# Reading an antibody interface with ClpS

A loop aspartate, with a tyrosine beside it, marks this site on ClpS, the bacterial adapter of the ATP-dependent Clp protease. The binder is an antibody Fv, numbered sequentially along each chain. Nothing here was measured: structures and outcomes alike are computed.

Target: MSQNDQQGDVATQKKSKTKAQKPRLFKVIFHNDDYTTMEFVVRALEVIFNKSPAEATQIMLRIHKRGQGVAGVYSREVAETKVHQTKEWARQEGHPLMVTMEPE

Starting design: VH: QVQLLQSGAELVRPGSSVKISCKASGYTFTLSFIHWVKQRPGQGLEWIGQIFPVISDTHYNGNFRDKATLTADKSSSTAYMHLSSLTSEDSAVYFCARALTISGELDYWGQGTLVTVSA VL: DIQMTQSPASLSVSVGETVTITCRASENINGKLIWYQQKQGKSPQLLVYAASKLADGVPSRFSGSGSGTQYSLKINSLQSEDFGSYYCQHFRNYIATFGAGTKLEIK

Folding the sequences together gives this model.
């Protein structure tokens, strides 16, 4: 998403549409636990977060070894949807996976 | 269905080596752990080590670090354990087993491979 | 390394009795305790994980409990198929430790 910020104080006609501010982006974060399977984490990253098999495996390994990993960075509304979808699917499959989001 | 099929019994001489295989089927081999466990006749279970096949990351019981080497072939979904410098103390049944998670519970076990070290 | 002390080493009981096997860890293991059953001549089978959760297909007469350093496996109304050996296990930081086992013999 690119924006061209040109809003000024000059009282006038404008061809202005877009404000100077960029939408705030949010990281979606998977947190490691002892009981969520690695296969589920990879599958969730592929299906919900559109990661390739190689990328999903790398993120899963980071979650496993570092305690957490970033699944992706999105606008607020998209991040909220992905957190919800991931949590819902995890609970349906019996996984305690914790998924959060925070400003980038 | 999940299956771990191990290679057959081995009769070997002291000082030699042996390589035991564990072929996995029915699940995603690379994204689960394979553990190896020793059981001497009439005795309990002794943990040897584990391998994470996707990256070949291994961890060993310190008593086995100079005895056992764990490897995995992702293309054939097969884990291997190599035992070196065999003595009579190495005569045992050896099991492979799967853990789906880092909590380490072994939910499927191979049938075991008897290794007999005899002069 | 964590040591797992399992007791008793063996036990003779009759069908229908209630049995309790214990496992003590040398330090707090925060409920990360696993139980296996091994029948003679067979591979071990997962029985309980996370101290109290039954593995799929395990009869409800089995129950696990405990916290901290003290854990128990209880078998209510023992059946003839329950004889064999029972092992506790702890797993942490990629390292597993088994207890020495309890041999359960049916009178």
């Amino acid at each position: 998403m690119s924006q061209n910020d040109q809003q000024g104080d000059v009282a006038t006609q404008k061809k202005s549409k877009t404000k100077a501010q960029k939408p705030r982006l949010f990281k979606v974060i998977f947190h490691n636990d002892d009981y969520t399977t690695m296969e589920f984490v990879v599958r969730a990253l592929e299906v919900i977060f559109n990661k390739s098999p190689a990328e999903a495996t790398q993120i899963m390994l980071r979650i496993h070894k570092r305690g957490q990993g970033v699944a992706g960075v999105y606008s607020r509304e998209v991040a909220e949807t992905k957190v919800h979808q991931t949590k819902e699917w995890a609970r349906q499959e019996g996984h305690p996976l914790m998924v959060t989001m925070e400003p980038e | 269905q999940v299956q771990l099929l191990q290679s057959g019994a081995e009769l070997v001489r002291p000082g030699s080596s042996v390589k035991i295989s564990c072929k996995a089927s029915g699940y995603t081999f690379t994204l689960s752990f394979i553990h190896w466990v020793k059981q001497r006749p009439g005795q309990g279970l002794e943990w040897i080590g584990q391998i994470f096949p996707v990256i070949s990351d291994t961890h060993y019981n310190g008593n086995f670090r100079d005895k056992a080497t764990l490897t995995a072939d992702k293309s054939s979904s097969t884990a291997y354990m190599h035992l070196s410098s065999l003595t009579s103390e190495d005569s045992a049944v050896y099991f492979c087993a799967r853990a789906l998670t880092i909590s380490g519970e072994l939910d499927y076990w191979g049938q075991g491979t008897l290794v007999t070290v005899s002069a | 390394d964590i040591q797992m002390t399992q007791s008793p080493a063996s036990l003779s009981v009759s069908v229908g009795e209630t049995v309790t096997i214990t496992c003590r860890a040398s330090e707090n293991i925060n409920g990360k305790l696993i139980w296996y059953q091994q029948k003679q001549g067979k591979s071990p089978q997962l029985l309980v994980y996370a101290a109290s959760k039954l593995a799929d297909g395990v009869p409800s007469r089995f129950s696990g409990s405990g916290s901290g350093t003290q854990y128990s496996l209880k078998i209510n109304s023992l059946q003839s198929e329950d004889f064999g050996s029972y092992y506790c296990q702890h797993f942490r930081n990629y390292i597993a430790t088994f207890g020495a086992g309890t041999k359960l013999e049916i009178k």

Binder residues carry a heavy-chain or light-chain label; unlabelled residues belong to ClpS. The site joins a loop, D33 to T37, with helical residues including M38, E39, T57, M60, L61 and H64. Each trial starts from the best design so far and is compared with it.

## The D34 loop and neighbouring helices

Problem 1. What does heavy-chain S103->M/light-chain Y94->G do?

Solution. Predicted affinity is far lower. Heavy-chain S103, in CDR-H3, hydrogen-bonded to the D34 backbone, and light-chain Y94, in CDR-L3, to H64. The variant cannot be placed reliably, so neither swap can be singled out.

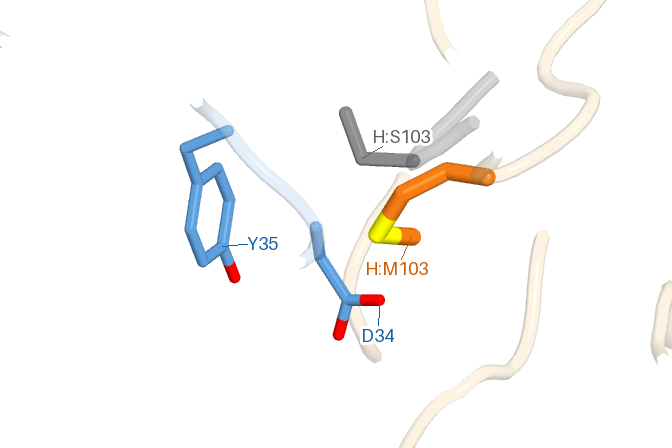
Heavy-chain S103->M near D34 and Y35, with the old side chain gray, the new one orange and target residues blue. Only one of the repeated predictions is pictured each time, with dashes for its possible hydrogen bonds; some don't hold up in repeat predictions, and the text doesn't count them.

Problem 2. How does heavy-chain F52->I/light-chain Y94->N fare?

Solution. It is a much poorer predicted binder, with no dependable pose. Heavy-chain F52, in CDR-H2, covered M38, M60 and L61. Isoleucine may fit that hydrophobic patch less well, though both swaps remove a ring.

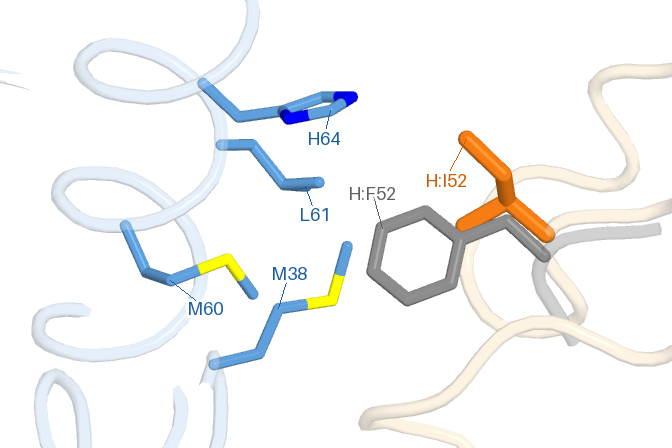
Heavy-chain F52->I with M38, M60, L61 and H64.

Problem 3. What follows from heavy-chain F33->Y/I102->T?

Solution. The pair is predicted to be neutral. Heavy-chain Y33, in CDR-H1, keeps the M38 contact and hydrogen-bonds to H64, while heavy-chain T102 trades packing on D34 for a hydrogen bond. The new bonds may only repay the cost of burying hydroxyls.

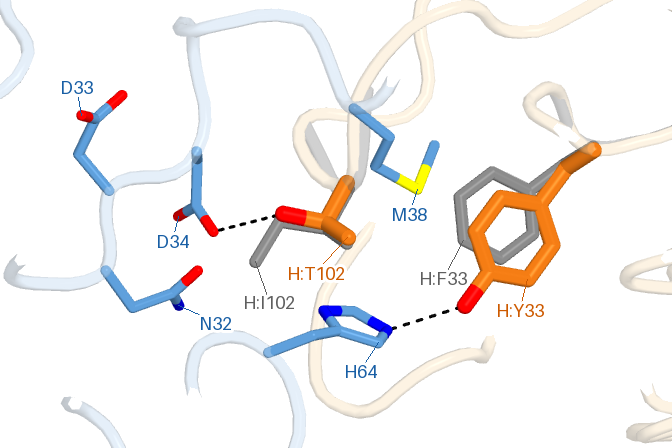
Heavy-chain F33->Y/I102->T with D34, M38 and H64.

Problem 4. What happens with heavy-chain L100->Y/I102->F?

Solution. Predicted affinity is about the same. In CDR-H3, heavy-chain Y100 reaches beyond T37 to E39, and heavy-chain F102 adds M38, M60 and a backbone bond with D34. Light-chain Y49 meets Y35, but heavy-chain I55 leaves L61, so gains and losses may cancel.

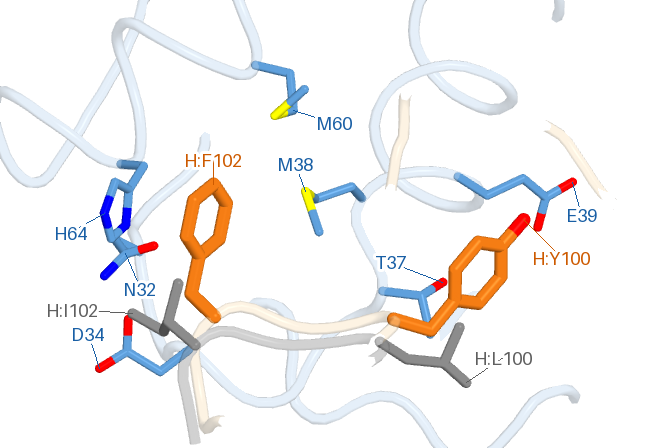
Heavy-chain L100->Y/I102->F with D34, T37, M38, E39, M60 and H64.

Problem 5. What is the effect of heavy-chain T30->K/T101->N?

Solution. The pair is predicted to be beneficial and is carried forward. Heavy-chain position 30 has no lasting contact either way. Heavy-chain N101 moves that position's hydrogen bond from the D34 backbone to the Y35 backbone, and heavy-chain I102 gains a backbone bond with D34. A better match to the loop is plausible, though neither swap is tested alone.

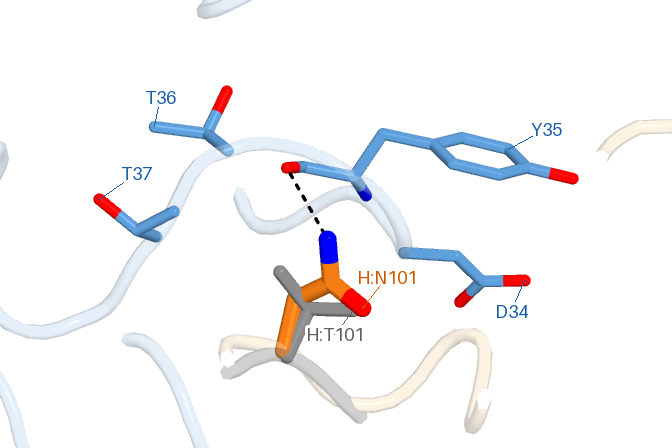
Heavy-chain T101->N beside D34, Y35, T36 and T37.

## The E39 helix and Y35

Problem 6. How does heavy-chain L31->W/light-chain Y94->N compare?

Solution. It is predicted to destabilize the complex greatly. Heavy-chain L31, in CDR-H1, rested against E39 and V42. Tryptophan may be too bulky there, but without a trustworthy pose the cause remains open.

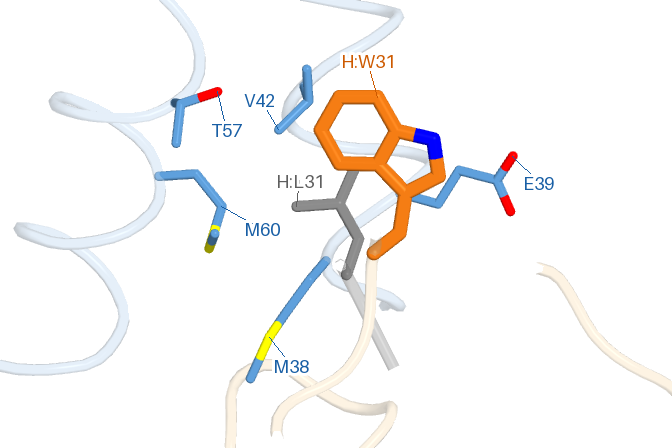
Heavy-chain L31->W with M38, E39, V42, T57 and M60.

Problem 7. What does heavy-chain N101->Q/S103->A bring?

Solution. This is expected to be a weaker binder. Heavy-chain Q101 still bonds to the Y35 backbone but leaves D34, and heavy-chain A103 lacks the hydroxyl that bonded to the D34 backbone. Heavy-chain I102 picks up M38 and H64, apparently too little to compensate.

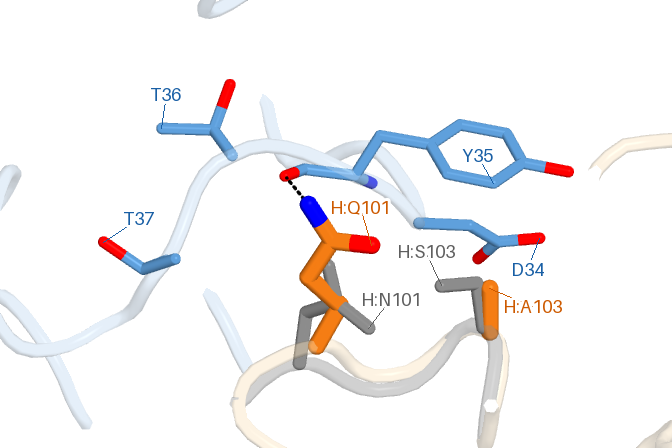
Heavy-chain N101->Q/S103->A along the loop from D34 to T37.

Problem 8. What comes of heavy-chain L31->Y/I102->T?

Solution. Predicted affinity is higher, and both swaps are kept. Heavy-chain Y31 retains E39 and V42, extends to M60 and hydrogen-bonds to T57. Heavy-chain T102 adds a hydrogen bond to D34. The threonine also appeared in a neutral pair, so the tyrosine's reach may matter more, but that is unproven.

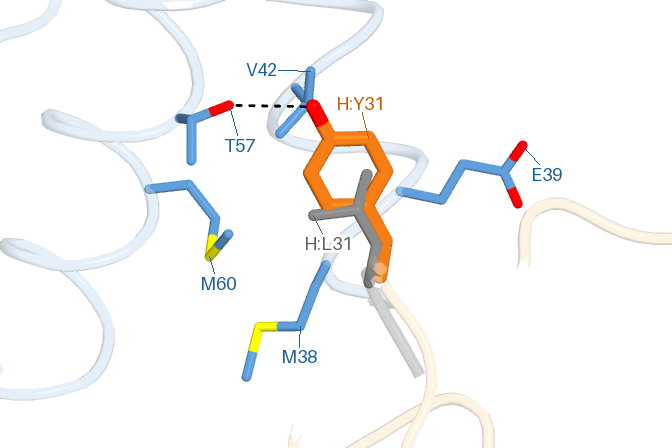
Heavy-chain L31->Y among M38, E39, V42, T57 and M60.

## Around H64 and D34

Problem 9. How does heavy-chain F33->Y/light-chain Y94->I perform?

Solution. The pair is predicted to be strongly deleterious. Heavy-chain Y33 again touches M38 and bonds to H64, while light-chain I94 gives up the tyrosine's packing and hydrogen bond with H64. That exchange alone does not explain so large a drop.

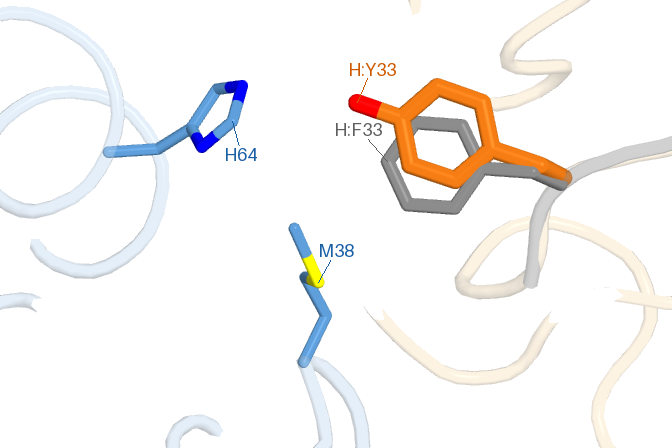
Heavy-chain F33->Y with M38 and H64.

Problem 10. What about heavy-chain N101->R/light-chain K32->H?

Solution. Predicted affinity is lower, although heavy-chain S103 regains a bond to the D34 backbone. Heavy-chain R101, like glutamine, holds Y35 but loses D34. Light-chain K32, in CDR-L1, formed a salt bridge with D34, whereas the shorter, mostly uncharged histidine only grazes the loop. Both losses could contribute.

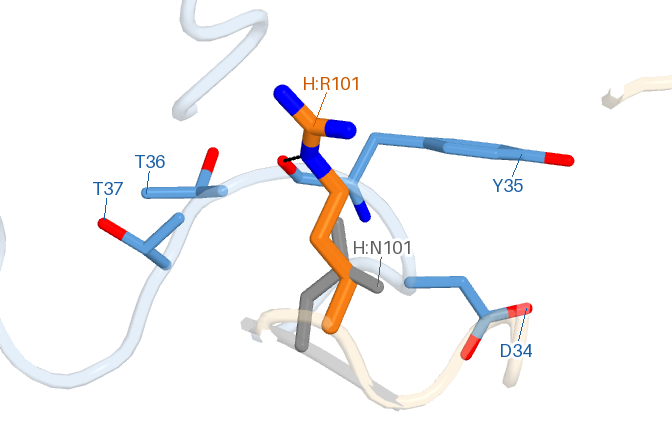
Heavy-chain N101->R beside D34, Y35, T36 and T37.

## The methionine patch and CDR-H3

Problem 11. What does heavy-chain F52->Y/I55->S do?

Solution. The variant is a poorer predicted binder. Heavy-chain Y52 keeps M38 and M60 and adds L61, but heavy-chain S55 scarcely reaches L61, where isoleucine packed. Two new hydroxyls may suit this greasy surface poorly.

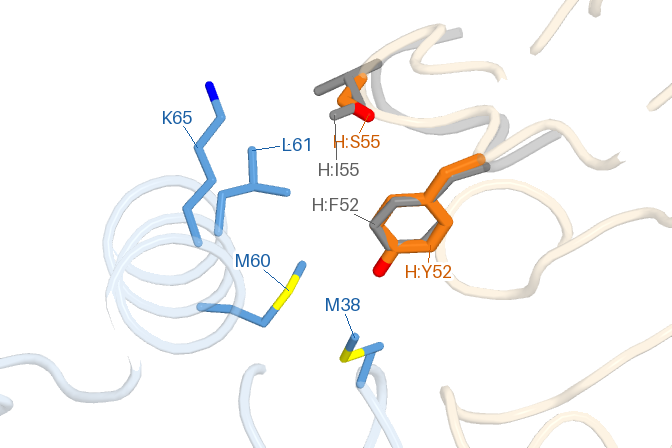
Heavy-chain F52->Y/I55->S with M38, M60, L61 and K65.

Problem 12. How does heavy-chain F52->L/S103->P fare?

Solution. It is expected to be a far weaker binder, and its placement is uncertain. Leucine removes the ring from M38 and M60, while proline removes the hydroxyl and backbone NH next to D34. Either could be responsible.

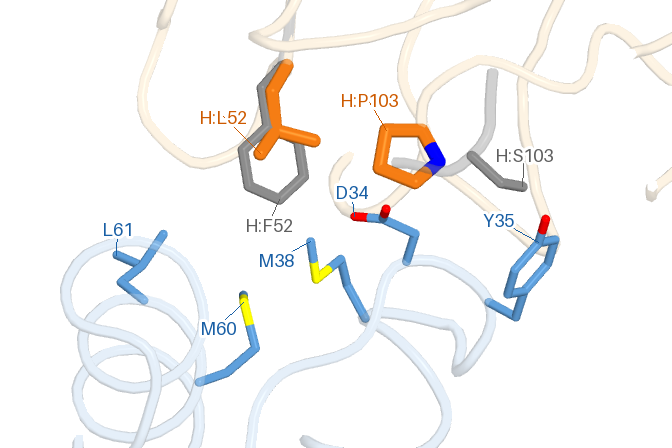
Heavy-chain F52->L/S103->P, laid onto the earlier design's pose, with D34, Y35, M38, M60 and L61.

Problem 13. What results from heavy-chain L100->Q/T102->H?

Solution. The pair is predicted to be deleterious. Heavy-chain Q100 keeps T37 and adds a backbone bond with M38. Heavy-chain H102 touches M38 and bonds to H64, but loses threonine's side-chain bond to D34. The added contacts leave the decline without a clear explanation.

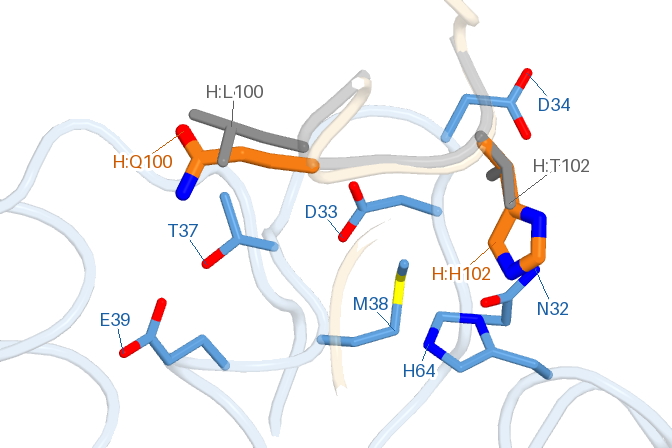
Heavy-chain L100->Q/T102->H with D34, T37, M38 and H64.

## CDR-L3 and the heavy-chain loops

Problem 14. What is the effect of heavy-chain P53->V/light-chain Y94->N?

Solution. The pair is predicted to stabilize the complex and joins the best design so far. Neither new residue makes a steady contact, and the light-chain bond to H64 disappears. However, heavy-chain F52 gains H64, heavy-chain Y31 packs against T57, and heavy-chain L100 forms a backbone bond with M38. Replacing proline may let CDR-H2 settle differently. Light-chain N94 is evidently tolerated here, which casts suspicion on its partners in trials 2 and 6.

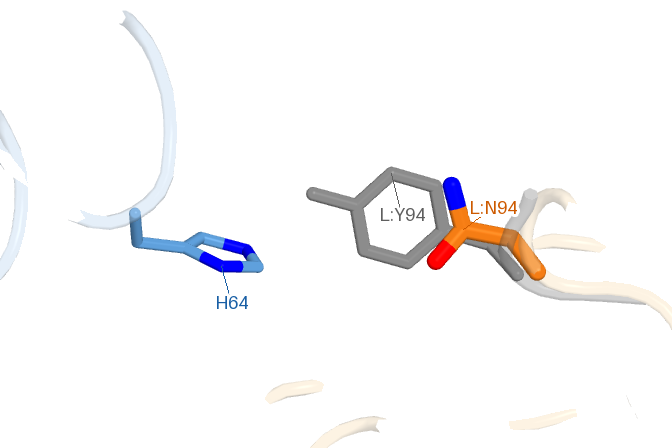
Light-chain Y94->N near H64.

Problem 15. How does heavy-chain Y31->N/L100->Y compare?

Solution. Predicted affinity is lower, and the antibody binds in a different modelled pose. Heavy-chain N31 meets W89 instead of E39, V42, T57 and M60, while heavy-chain Y100 leaves T37 and M38 to brush E46 and V47. That tyrosine was part of a neutral pair earlier, so losing the heavy-chain Y31 ring is the likelier cause.

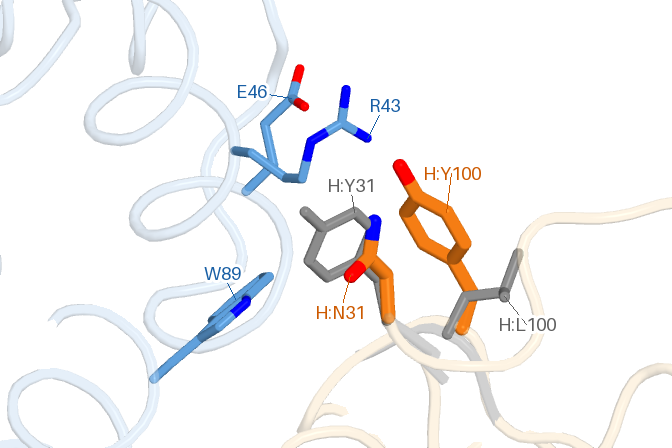
Heavy-chain Y31->N/L100->Y with R43, E46 and W89, the old binder laid onto the new pose.

Problem 16. What follows from heavy-chain F33->P/T102->S?

Solution. The variant is a much poorer predicted binder. Heavy-chain P33 loses M38, and heavy-chain S102 bonds its hydroxyl to H64 instead of D34. Heavy-chain Y31, F52 and L100 each shed a contact too, suggesting a broader loosening, perhaps because the ring supported its neighbours.

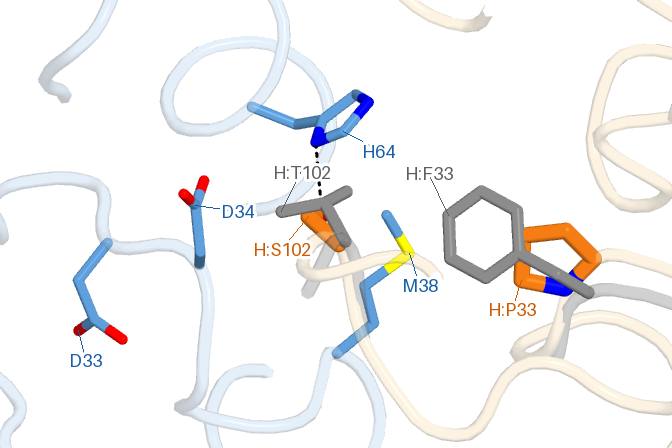
Heavy-chain F33->P/T102->S with D33, D34, M38 and H64.

Problem 17. What happens with heavy-chain I55->L/L100->V?

Solution. This is expected to be a weaker binder. Heavy-chain L55 still meets L61, and heavy-chain V100 keeps T37 and M38, but heavy-chain F52 loses M60. Even conservative changes of shape may disturb nearby packing.

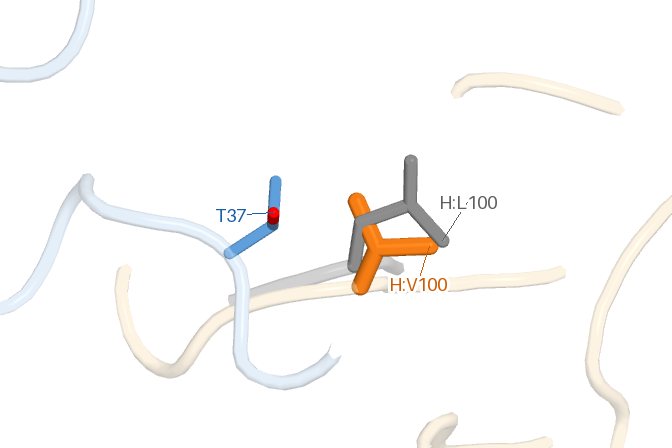
Heavy-chain L100->V beside T37.

## The whole interface

The best design overall comes from trial 14 and carries heavy-chain T30->K/L31->Y/P53->V/T101->N/I102->T and light-chain Y94->N. Its predicted affinity is far higher than the starting design's, and its interface is modelled with confidence.

Final design: VH: QVQLLQSGAELVRPGSSVKISCKASGYTFKYSFIHWVKQRPGQGLEWIGQIFVVISDTHYNGNFRDKATLTADKSSSTAYMHLSSLTSEDSAVYFCARALNTSGELDYWGQGTLVTVSA VL: DIQMTQSPASLSVSVGETVTITCRASENINGKLIWYQQKQGKSPQLLVYAASKLADGVPSRFSGSGSGTQYSLKINSLQSEDFGSYYCQHFRNNIATFGAGTKLEIK

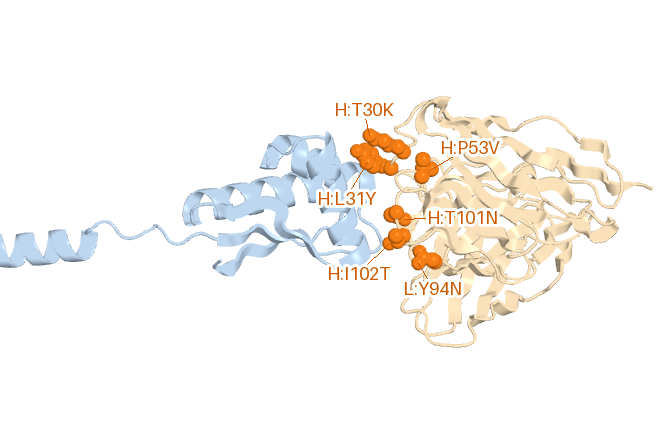
The final complex, with ClpS pale blue, the antibody pale orange and side chains that differ from the start as orange spheres.

## What ClpS wants from a binder

At D34 and Y35, the predictions favor compact polar side chains, heavy-chain N101, T102 and S103, with light-chain K32 supplying a positive charge. On the helices, they favor rings: heavy-chain Y31 spanning E39, V42, T57 and M60, heavy-chain F33 on M38, and heavy-chain F52 across M38, M60, L61 and H64. Heavy-chain I55 and L100 add aliphatic packing on L61 and T37, and heavy-chain T28 hydrogen-bonds to E39.

The predictions disfavor removing those rings, tryptophan at heavy-chain 31, longer side chains at heavy-chain 101 and losing the salt bridge. Extra hydrogen bonds to H64 never accompany a predicted gain. Because every swap came with a partner, these preferences remain inferences from pairs.